The target was coenzyme PQQ synthesis protein D (PqqD) from Actinomycetes: MLQLRDGVQRVTTAGSALLFDTRSGGYFTLNPTAATVLDTLAETGDPGSAAARLAATYGIDAARATADVTALTIRMTELHLVEDR

The starting nanobody, numbered sequentially along its chain, was: EVKLVESGGGLVQPGGSLRLSCAASGRNLSDFIMGWYRQTPGKQRDLVAGIDSRDTTLYGDSVKGRFTISRDNTKNTVYLQMNSLKPEDTAVYYCAAIDLDIDTNDIITYWGQGTQVTVSS

The predicted pose of the binder on its target:
């Protein structure tokens, strides 16, 4: 299951959201799509469930939803903002 | 604009191996998160494997330990090594190049046309 790493905060500023690493200053814009992926993977750990929720919630094509989940997960991992338990 | 051409699909017996290739032209693979996906009729495309320019990988649960994604930037090509193939791996396999905007996390995805993999005794 995906969790924020120590020192990473979820922050809302001027109607926007982001993940912020207080130690490195790194950040990741948490647009509605990215927030859905983060929350669903934290809840279920299942990329298929995250893609289905994106498609249902935002009306996007299923293949694109699957690609979005892949990209957002890899990017948050590469930036050291999240970790798998 | 990037063009993706998959190759290496075919018929293989259970327990066998295949190596898929996805050659990119028009832009460098280093600009993208690359992925392999598969689809059977009537179902959604499922993630098989993804890799970025720093070699961070992600695998679907059903292929972890059997499949390996890799990239060769000098050939502008991404590979999928598929070992211990099962009938359940039968599908059309698609390569994807995923352009993620670093500031907004907006995404544009480019797809190949697919290559058939059939695992049958």
């Amino acid at each position: 299951m995906l969790q924020l790493r120590d020192g990473v905060q979820r922050v809302t500023t001027a109607g926007s959201a982001l993940l912020f690493d207080t130690r490195s200053g790194g950040y990741f814009t948490l647009n509605p799509t990215a927030a859905t992926v983060l929350d669903t993977l934290a809840e279920t750990g299942d990329p298929g469930s995250a893609a289905a929720r994106l498609a249902a919630t935002y009306g996007i094509d299923a293949a694109r939803a699957t690609a979005d989940v892949t990209a957002l997960t890899i990017r948050m991992t590469e930036l050291h903002l999240v970790e798998d338990r | 604009e990037v063009k993706l051409v998959e190759s290496g699909g075919g018929l293989v017996q259970p327990g066998g191996s295949l190596r898929l290739s996805c050659a990119a032209s028009g832009r460098n693979l280093s600009d993208f998160i690359m992925g392999w996906y598969r689809q059977t009729p009537g179902k959604q495309r499922d993630l098989v494997a993804g890799i970025d320019s720093r070699d961070t990988t992600l695998y679907g649960d059903s292929v972890k330990g059997r499949f390996t994604i890799s990239r060769d930037n000098t050939k502008n090509t991404v590979y999928l090594q598929m070992n211990s193939l099962k009938p359940e791996d039968t599908a059309v396999y698609y390569c994807a190049a995923i352009d993620l905007d670093i500031d907004t996390n907006d995404i544009i995805t480019y797809w190949g046309q697919g290559t058939q993999v059939t695992v049958s005794s």

All structures and binding effects here were computed, and would need to be confirmed by experiment.

The first step was T104I+D106A, and its predicted effect on binding was strongly negative. In the binder's CDR3, Thr104 had made a backbone hydrogen bond to target Asn31, a loop residue that Asp106 only grazed. The variant could not be placed reliably on the target. Isoleucine keeps the same backbone groups, so the loss of two polar side chains may have acted through the shape of CDR3. The starting design remained the parent.

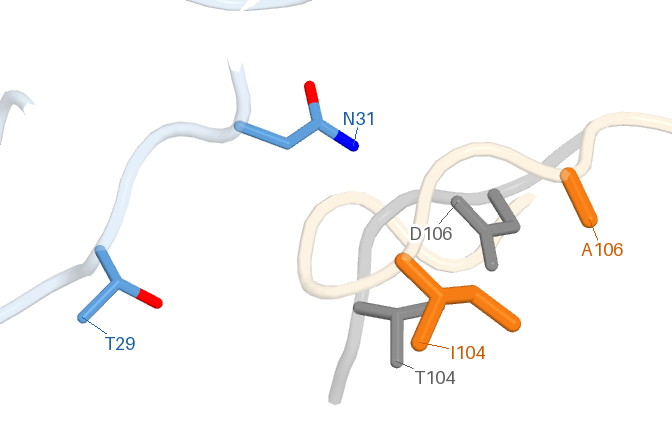
T104I+D106A beside target Thr29 and Asn31, with old side chains in gray, new ones in orange and target residues in blue. Here and below, any dashes link polar atoms that lie close in one sampled model; the discussion ignores those that don't recur across predictions.

Per the model, T56A+N105V probably impaired recognition of the target severely. Thr56 in CDR2 had rested against target Ile74 and Thr77, while Asn105 in CDR3 had touched target Phe28 and Leu72 and hydrogen-bonded to the backbone of Thr29. No dependable complex emerged. Valine's side chain cannot form that bond, a plausible cost, although neither replacement was tested alone.

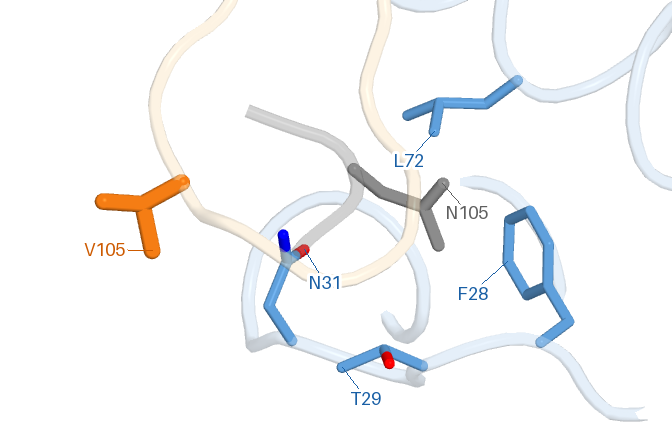
N105V laid onto the parent's pose, with target Phe28, Thr29, Asn31 and Leu72.

The binder bearing N105Y+I107K fell far below the parent in predicted binding. Its position on the target was uncertain, leaving only the old contacts as a guide. Tyrosine may have been too large for Asn105's place beside the target strand, and lysine put a charge where Ile107 of CDR3 had lain against target Asp68 and Leu72.

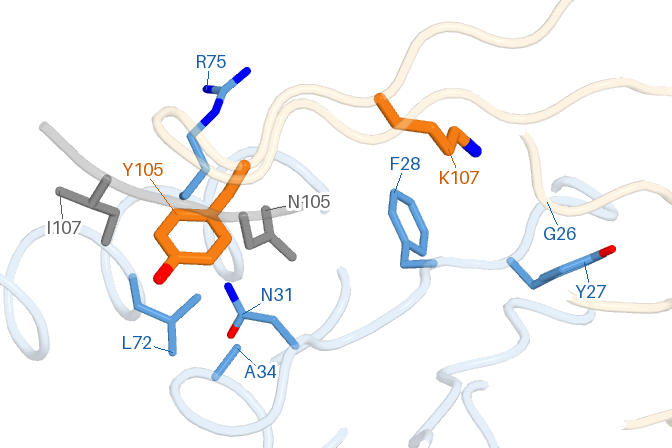
N105Y+I107K among target residues including Phe28, Asn31, Leu72 and Arg75.

The computed effect of D52S on binding was positive. Asp52 in CDR2 had touched target Ile74, but held its negative charge close to target Glu78. Serine hydrogen-bonded to that glutamate instead, and binder Thr56 also gained a bond to it while leaving target Thr77. Exchanging a repelling charge for a small hydrogen-bond donor likely explained the gain, and this variant became the parent.

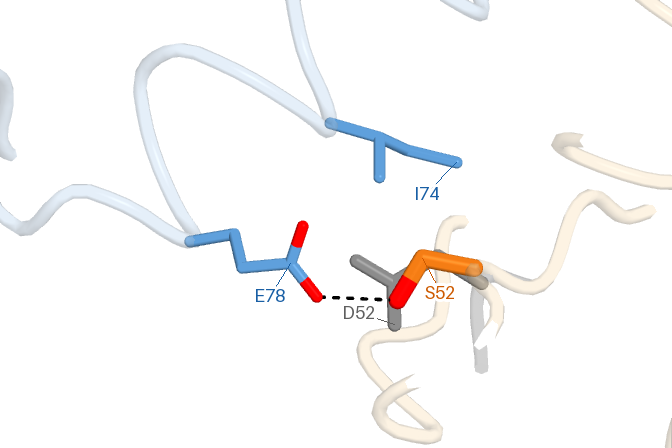
D52S next to target Ile74 and Glu78.

According to the model, R54G+T109N probably weakened recognition. Arg54 in CDR2 had leaned on target Glu78, which glycine scarcely reached, whereas Asn109 in CDR3 kept threonine's contact with target Ala67. Hydrogen bonds from binder Thr56 to target Glu78 and from binder Ile107 to target Arg64 also disappeared. Removing a positive side chain near the glutamate may have hurt, but the step did not separate the two replacements.

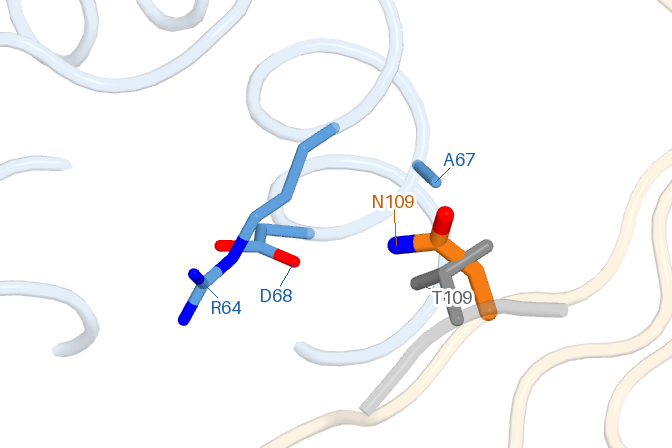
T109N near target Arg64, Ala67 and Asp68.

The binder carrying S52R+R54K underperformed the parent in the prediction. Arg52 formed a salt bridge with target Glu78 and touched Ile74, but also came near the positive charge of target Arg75. Lys54 held no lasting contact, and binder Thr56 and Ile107 again lost their hydrogen bonds. The new salt bridge apparently could not pay for the repulsion and the lost contacts.

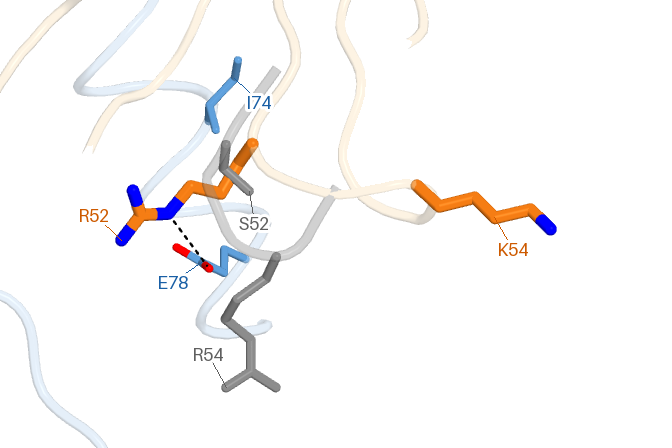
S52R+R54K with target Ile74 and Glu78.

The modelled effect of L58Y+T104Q was strongly negative. Leu58 in CDR2 had covered Thr70, Thr73 and Ile74 on the target helix, and binder Thr104 had bonded through the backbone to target Asn31. The variant found no convincing placement. A bulkier ring against the helix or a change in the CDR3 turn could each have been responsible.

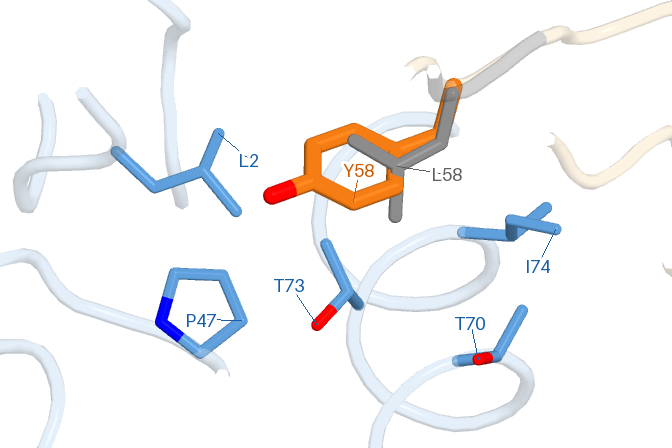
L58Y with target residues including Thr70, Thr73 and Ile74.

Per the model, I33L+D106K probably did great harm to recognition. Leu33 in CDR1 kept isoleucine's contacts with target Ala71 and Ile74, but Lys106 lost the hydrogen bond that Asp106 made to target Asn31 in this parent. Binder Ile98 and Leu100 left target Ala71, and binder Asp103 lost its backbone bond to target Thr29, although binder Ile102 gained contact with target Arg75. This suggested a shift of CDR3, which either replacement might have caused.

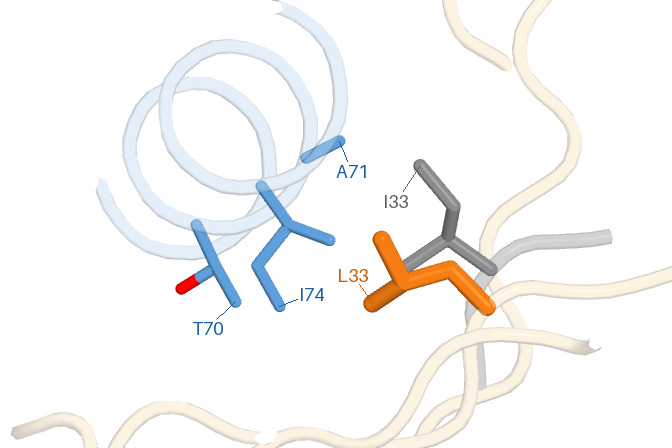
I33L facing target Thr70, Ala71 and Ile74.

The binder bearing I108P was predicted to underperform the parent by a wide margin. Neither residue at this CDR3 position made sustained contact with the target, so the effect seemed indirect. Framework residues Tyr37, Arg45 and Leu47 lost their packing against target Ala67, Ala63 and Thr70, respectively, while new contacts included a salt bridge from binder Lys64 to target Asp84. Proline restricts the backbone and removes an amide hydrogen, which may have altered how the whole binder sat.

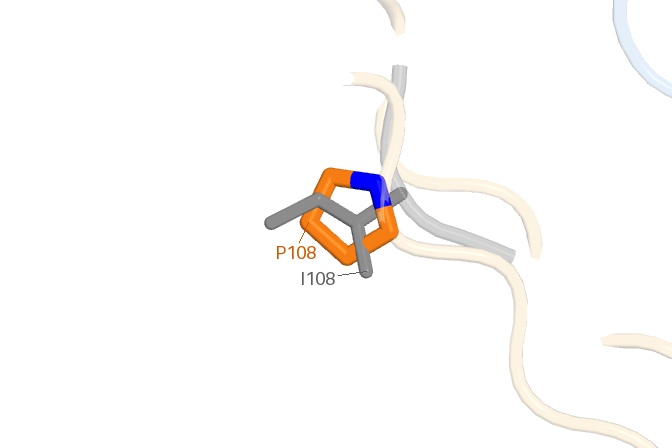
I108P, with the parent laid onto the new pose and no target residue near enough to be drawn.

The effect of G50I+I102E on predicted binding was positive. In CDR2, Ile50 reached target Thr70 and Ile74, which glycine had hardly met, and in CDR3, Glu102 turned a marginal contact with target Arg75 into a salt bridge. Binder Leu58 and Ile98 gave up some packing on the helix. Filling a gap and pairing a charge were both plausible contributions, and both replacements passed into the new parent.

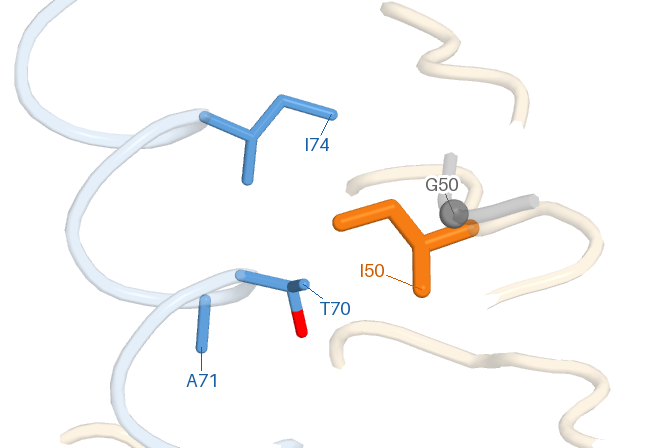
G50I against target Thr70, Ala71 and Ile74.

In the model, T56F probably left recognition intact. Phenylalanine kept threonine's contacts with target Ile74 and Glu78 and added Thr77, while binder Leu58 regained target Ile74. The hydrogen bond from position 56 to the glutamate was lost, so extra packing seemed to offset a polar interaction. The parent kept Thr56.

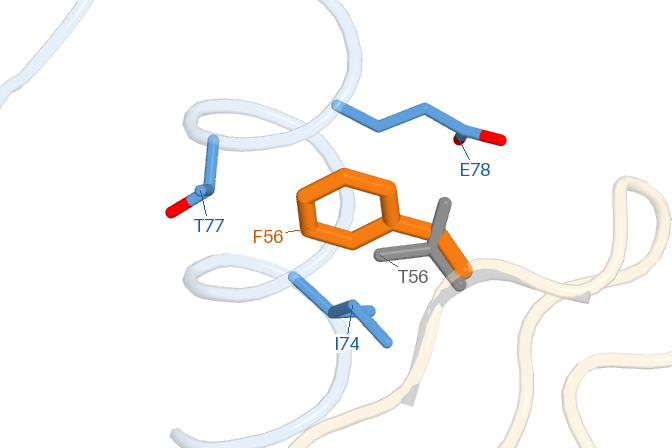
T56F alongside target Ile74, Thr77 and Glu78.

The binder with T56Y+E102L fared far worse than the parent in the prediction. The replacements removed Thr56, a hydrogen-bond partner of target Glu78, and the charge that paired binder Glu102 with target Arg75. No reliable arrangement was found. The earlier tolerance of phenylalanine argued against ring size alone as the cause, but earlier parents had also managed with a hydrophobic residue at 102, so the contacts did not explain so large a drop.

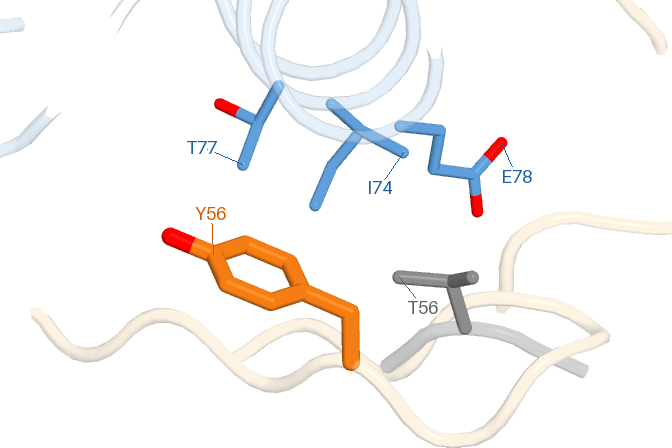
T56Y beside target Ile74, Thr77 and Glu78.

The computed effect of S52K+N105L was sharply negative. Ser52 had hydrogen-bonded to target Glu78, and Asn105 to target Thr29 and Asn31. The variant had no well-defined position on the target. Lysine may have met the same repulsion from target Arg75 as arginine, while leucine, though close to asparagine in size, offered no polar side chain to the target strand.

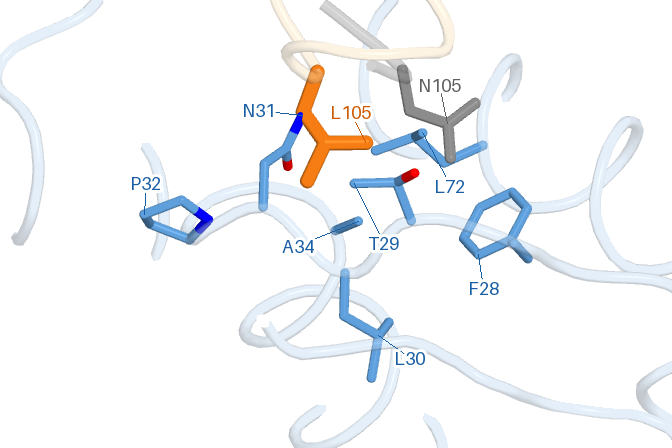
N105L laid onto the parent's pose, near target residues including Phe28, Thr29, Asn31 and Leu72.

Per the model, T57A+N105S probably enhanced recognition. Ser105 gave up target Leu72 but kept the contact with Phe28 and the hydrogen bonds to Thr29 and Asn31, suggesting that a small polar residue sufficed. Position 57 in CDR2 only skimmed target Ile74 before and after. Binder Ser52 and Leu58 gained packing against that isoleucine, and binder Leu100 against target Leu72, while the Thr56 hydrogen bond and Glu102 salt bridge of the parent vanished. Closer packing may have outweighed those losses, and the pair was carried forward together.

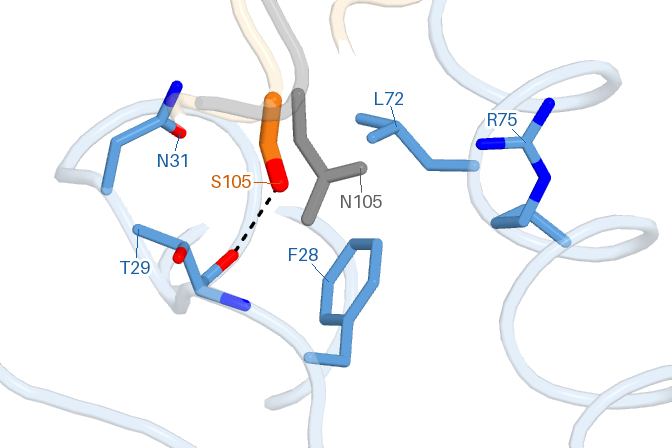
N105S with target Phe28, Thr29, Asn31, Leu72 and Arg75.

The binder bearing L100F underperformed this new parent in modelled binding. Leu100 in CDR3 had sat against target Ala71, Leu72 and Arg75. Phenylalanine exchanged the alanine for target Phe28, which binder Ser105 ceased to touch. Although binder Glu102 recovered its salt bridge and binder Thr109 met target Ala67, the ring apparently fitted less well between helix and strand, and leucine stayed.

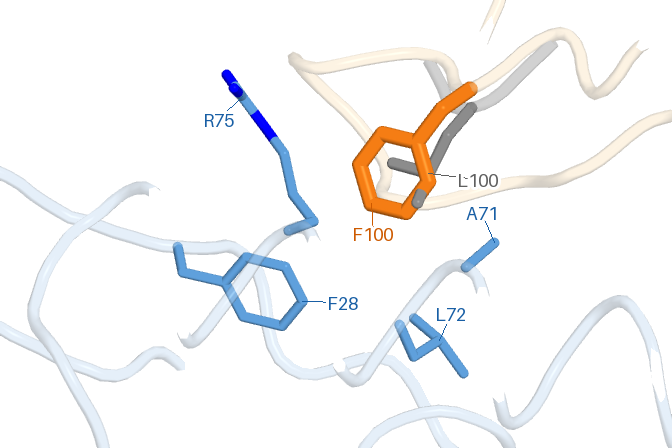
L100F among target Phe28, Ala71, Leu72 and Arg75.

The predicted effect of I107R on binding was strongly negative. Ile107 had packed against target Asp68 and Leu72 and made a backbone hydrogen bond to Arg64. The variant could not be positioned with confidence. Despite the nearby aspartate, the site seemed to prefer a compact hydrophobic side chain to a long positive one, in keeping with the earlier pair containing I107K.

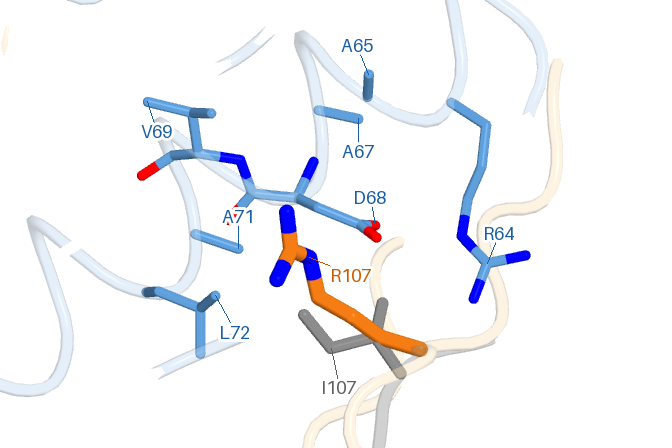
I107R laid onto the parent's pose, with target residues including Arg64, Asp68 and Leu72.

According to the model, T109E probably impaired recognition greatly. Thr109 had only brushed target Arg64, Ala67 and Asp68. Glutamate reached the arginine but brought its charge close to the aspartate. Binder Leu100 lost target Ala71 and Leu72, and binder Ser52 lost target Ile74, suggesting that repulsion at the edge disturbed the central packing.

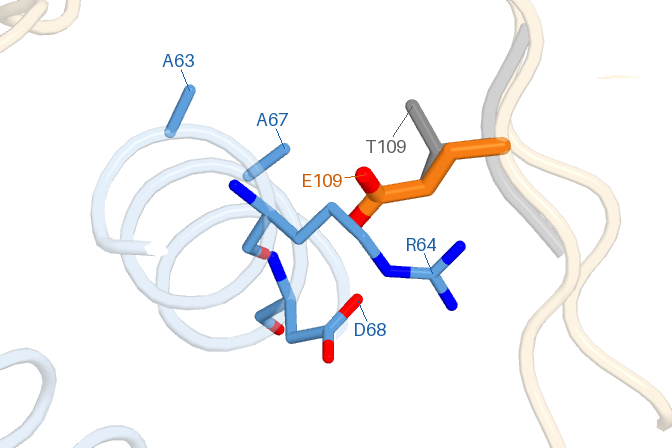
T109E near target Ala63, Arg64, Ala67 and Asp68.

The best design overall carried G50I+D52S+T57A+I102E+N105S and was predicted to bind far better than the start, with a confidently modelled interface: EVKLVESGGGLVQPGGSLRLSCAASGRNLSDFIMGWYRQTPGKQRDLVAIISSRDTALYGDSVKGRFTISRDNTKNTVYLQMNSLKPEDTAVYYCAAIDLDEDTSDIITYWGQGTQVTVSS

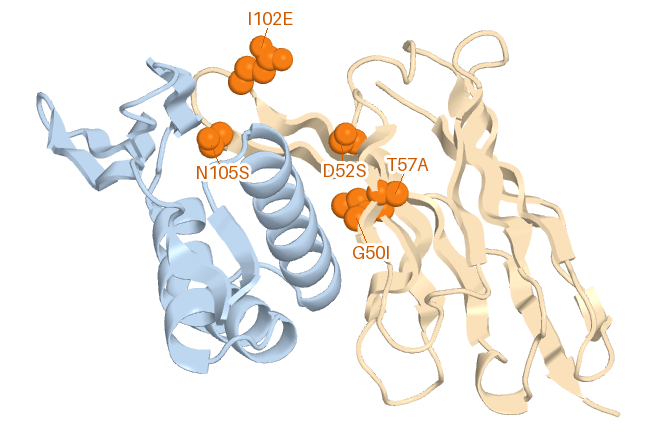
The final complex, with the target in pale blue, the binder in pale orange and side chains that differ from the start as orange spheres.

The predictions favored a binder that covered the target helix from Ala63 to Glu78 with mostly hydrophobic side chains. Framework residues Tyr37, Arg45, Leu47 and Trp111 held its first turns, while binder Ile33, Ile50, Leu58, Ile98, Leu100 and Ile107 supplied aliphatic packing around target Ala71, Leu72 and Ile74. Near target Glu78, a small neutral donor did best at binder position 52, and position 56 accepted threonine or phenylalanine. Binder residues 103 to 106 hydrogen-bonded to target Thr29 and Asn31, largely through backbone groups, with serine or asparagine suiting position 105. Glu102 was retained, but the best design did without its salt bridge.

The predictions disfavored acidic residues at binder positions 52 and 109, near target Glu78 and Asp68, as well as phenylalanine at 100, arginine at 107 and proline at 108. On the weaker evidence of paired replacements, they also argued against long positive side chains at 52, hydrophobic or aromatic ones at 105, and giving up the binder's Arg54, Thr104 or Asp106.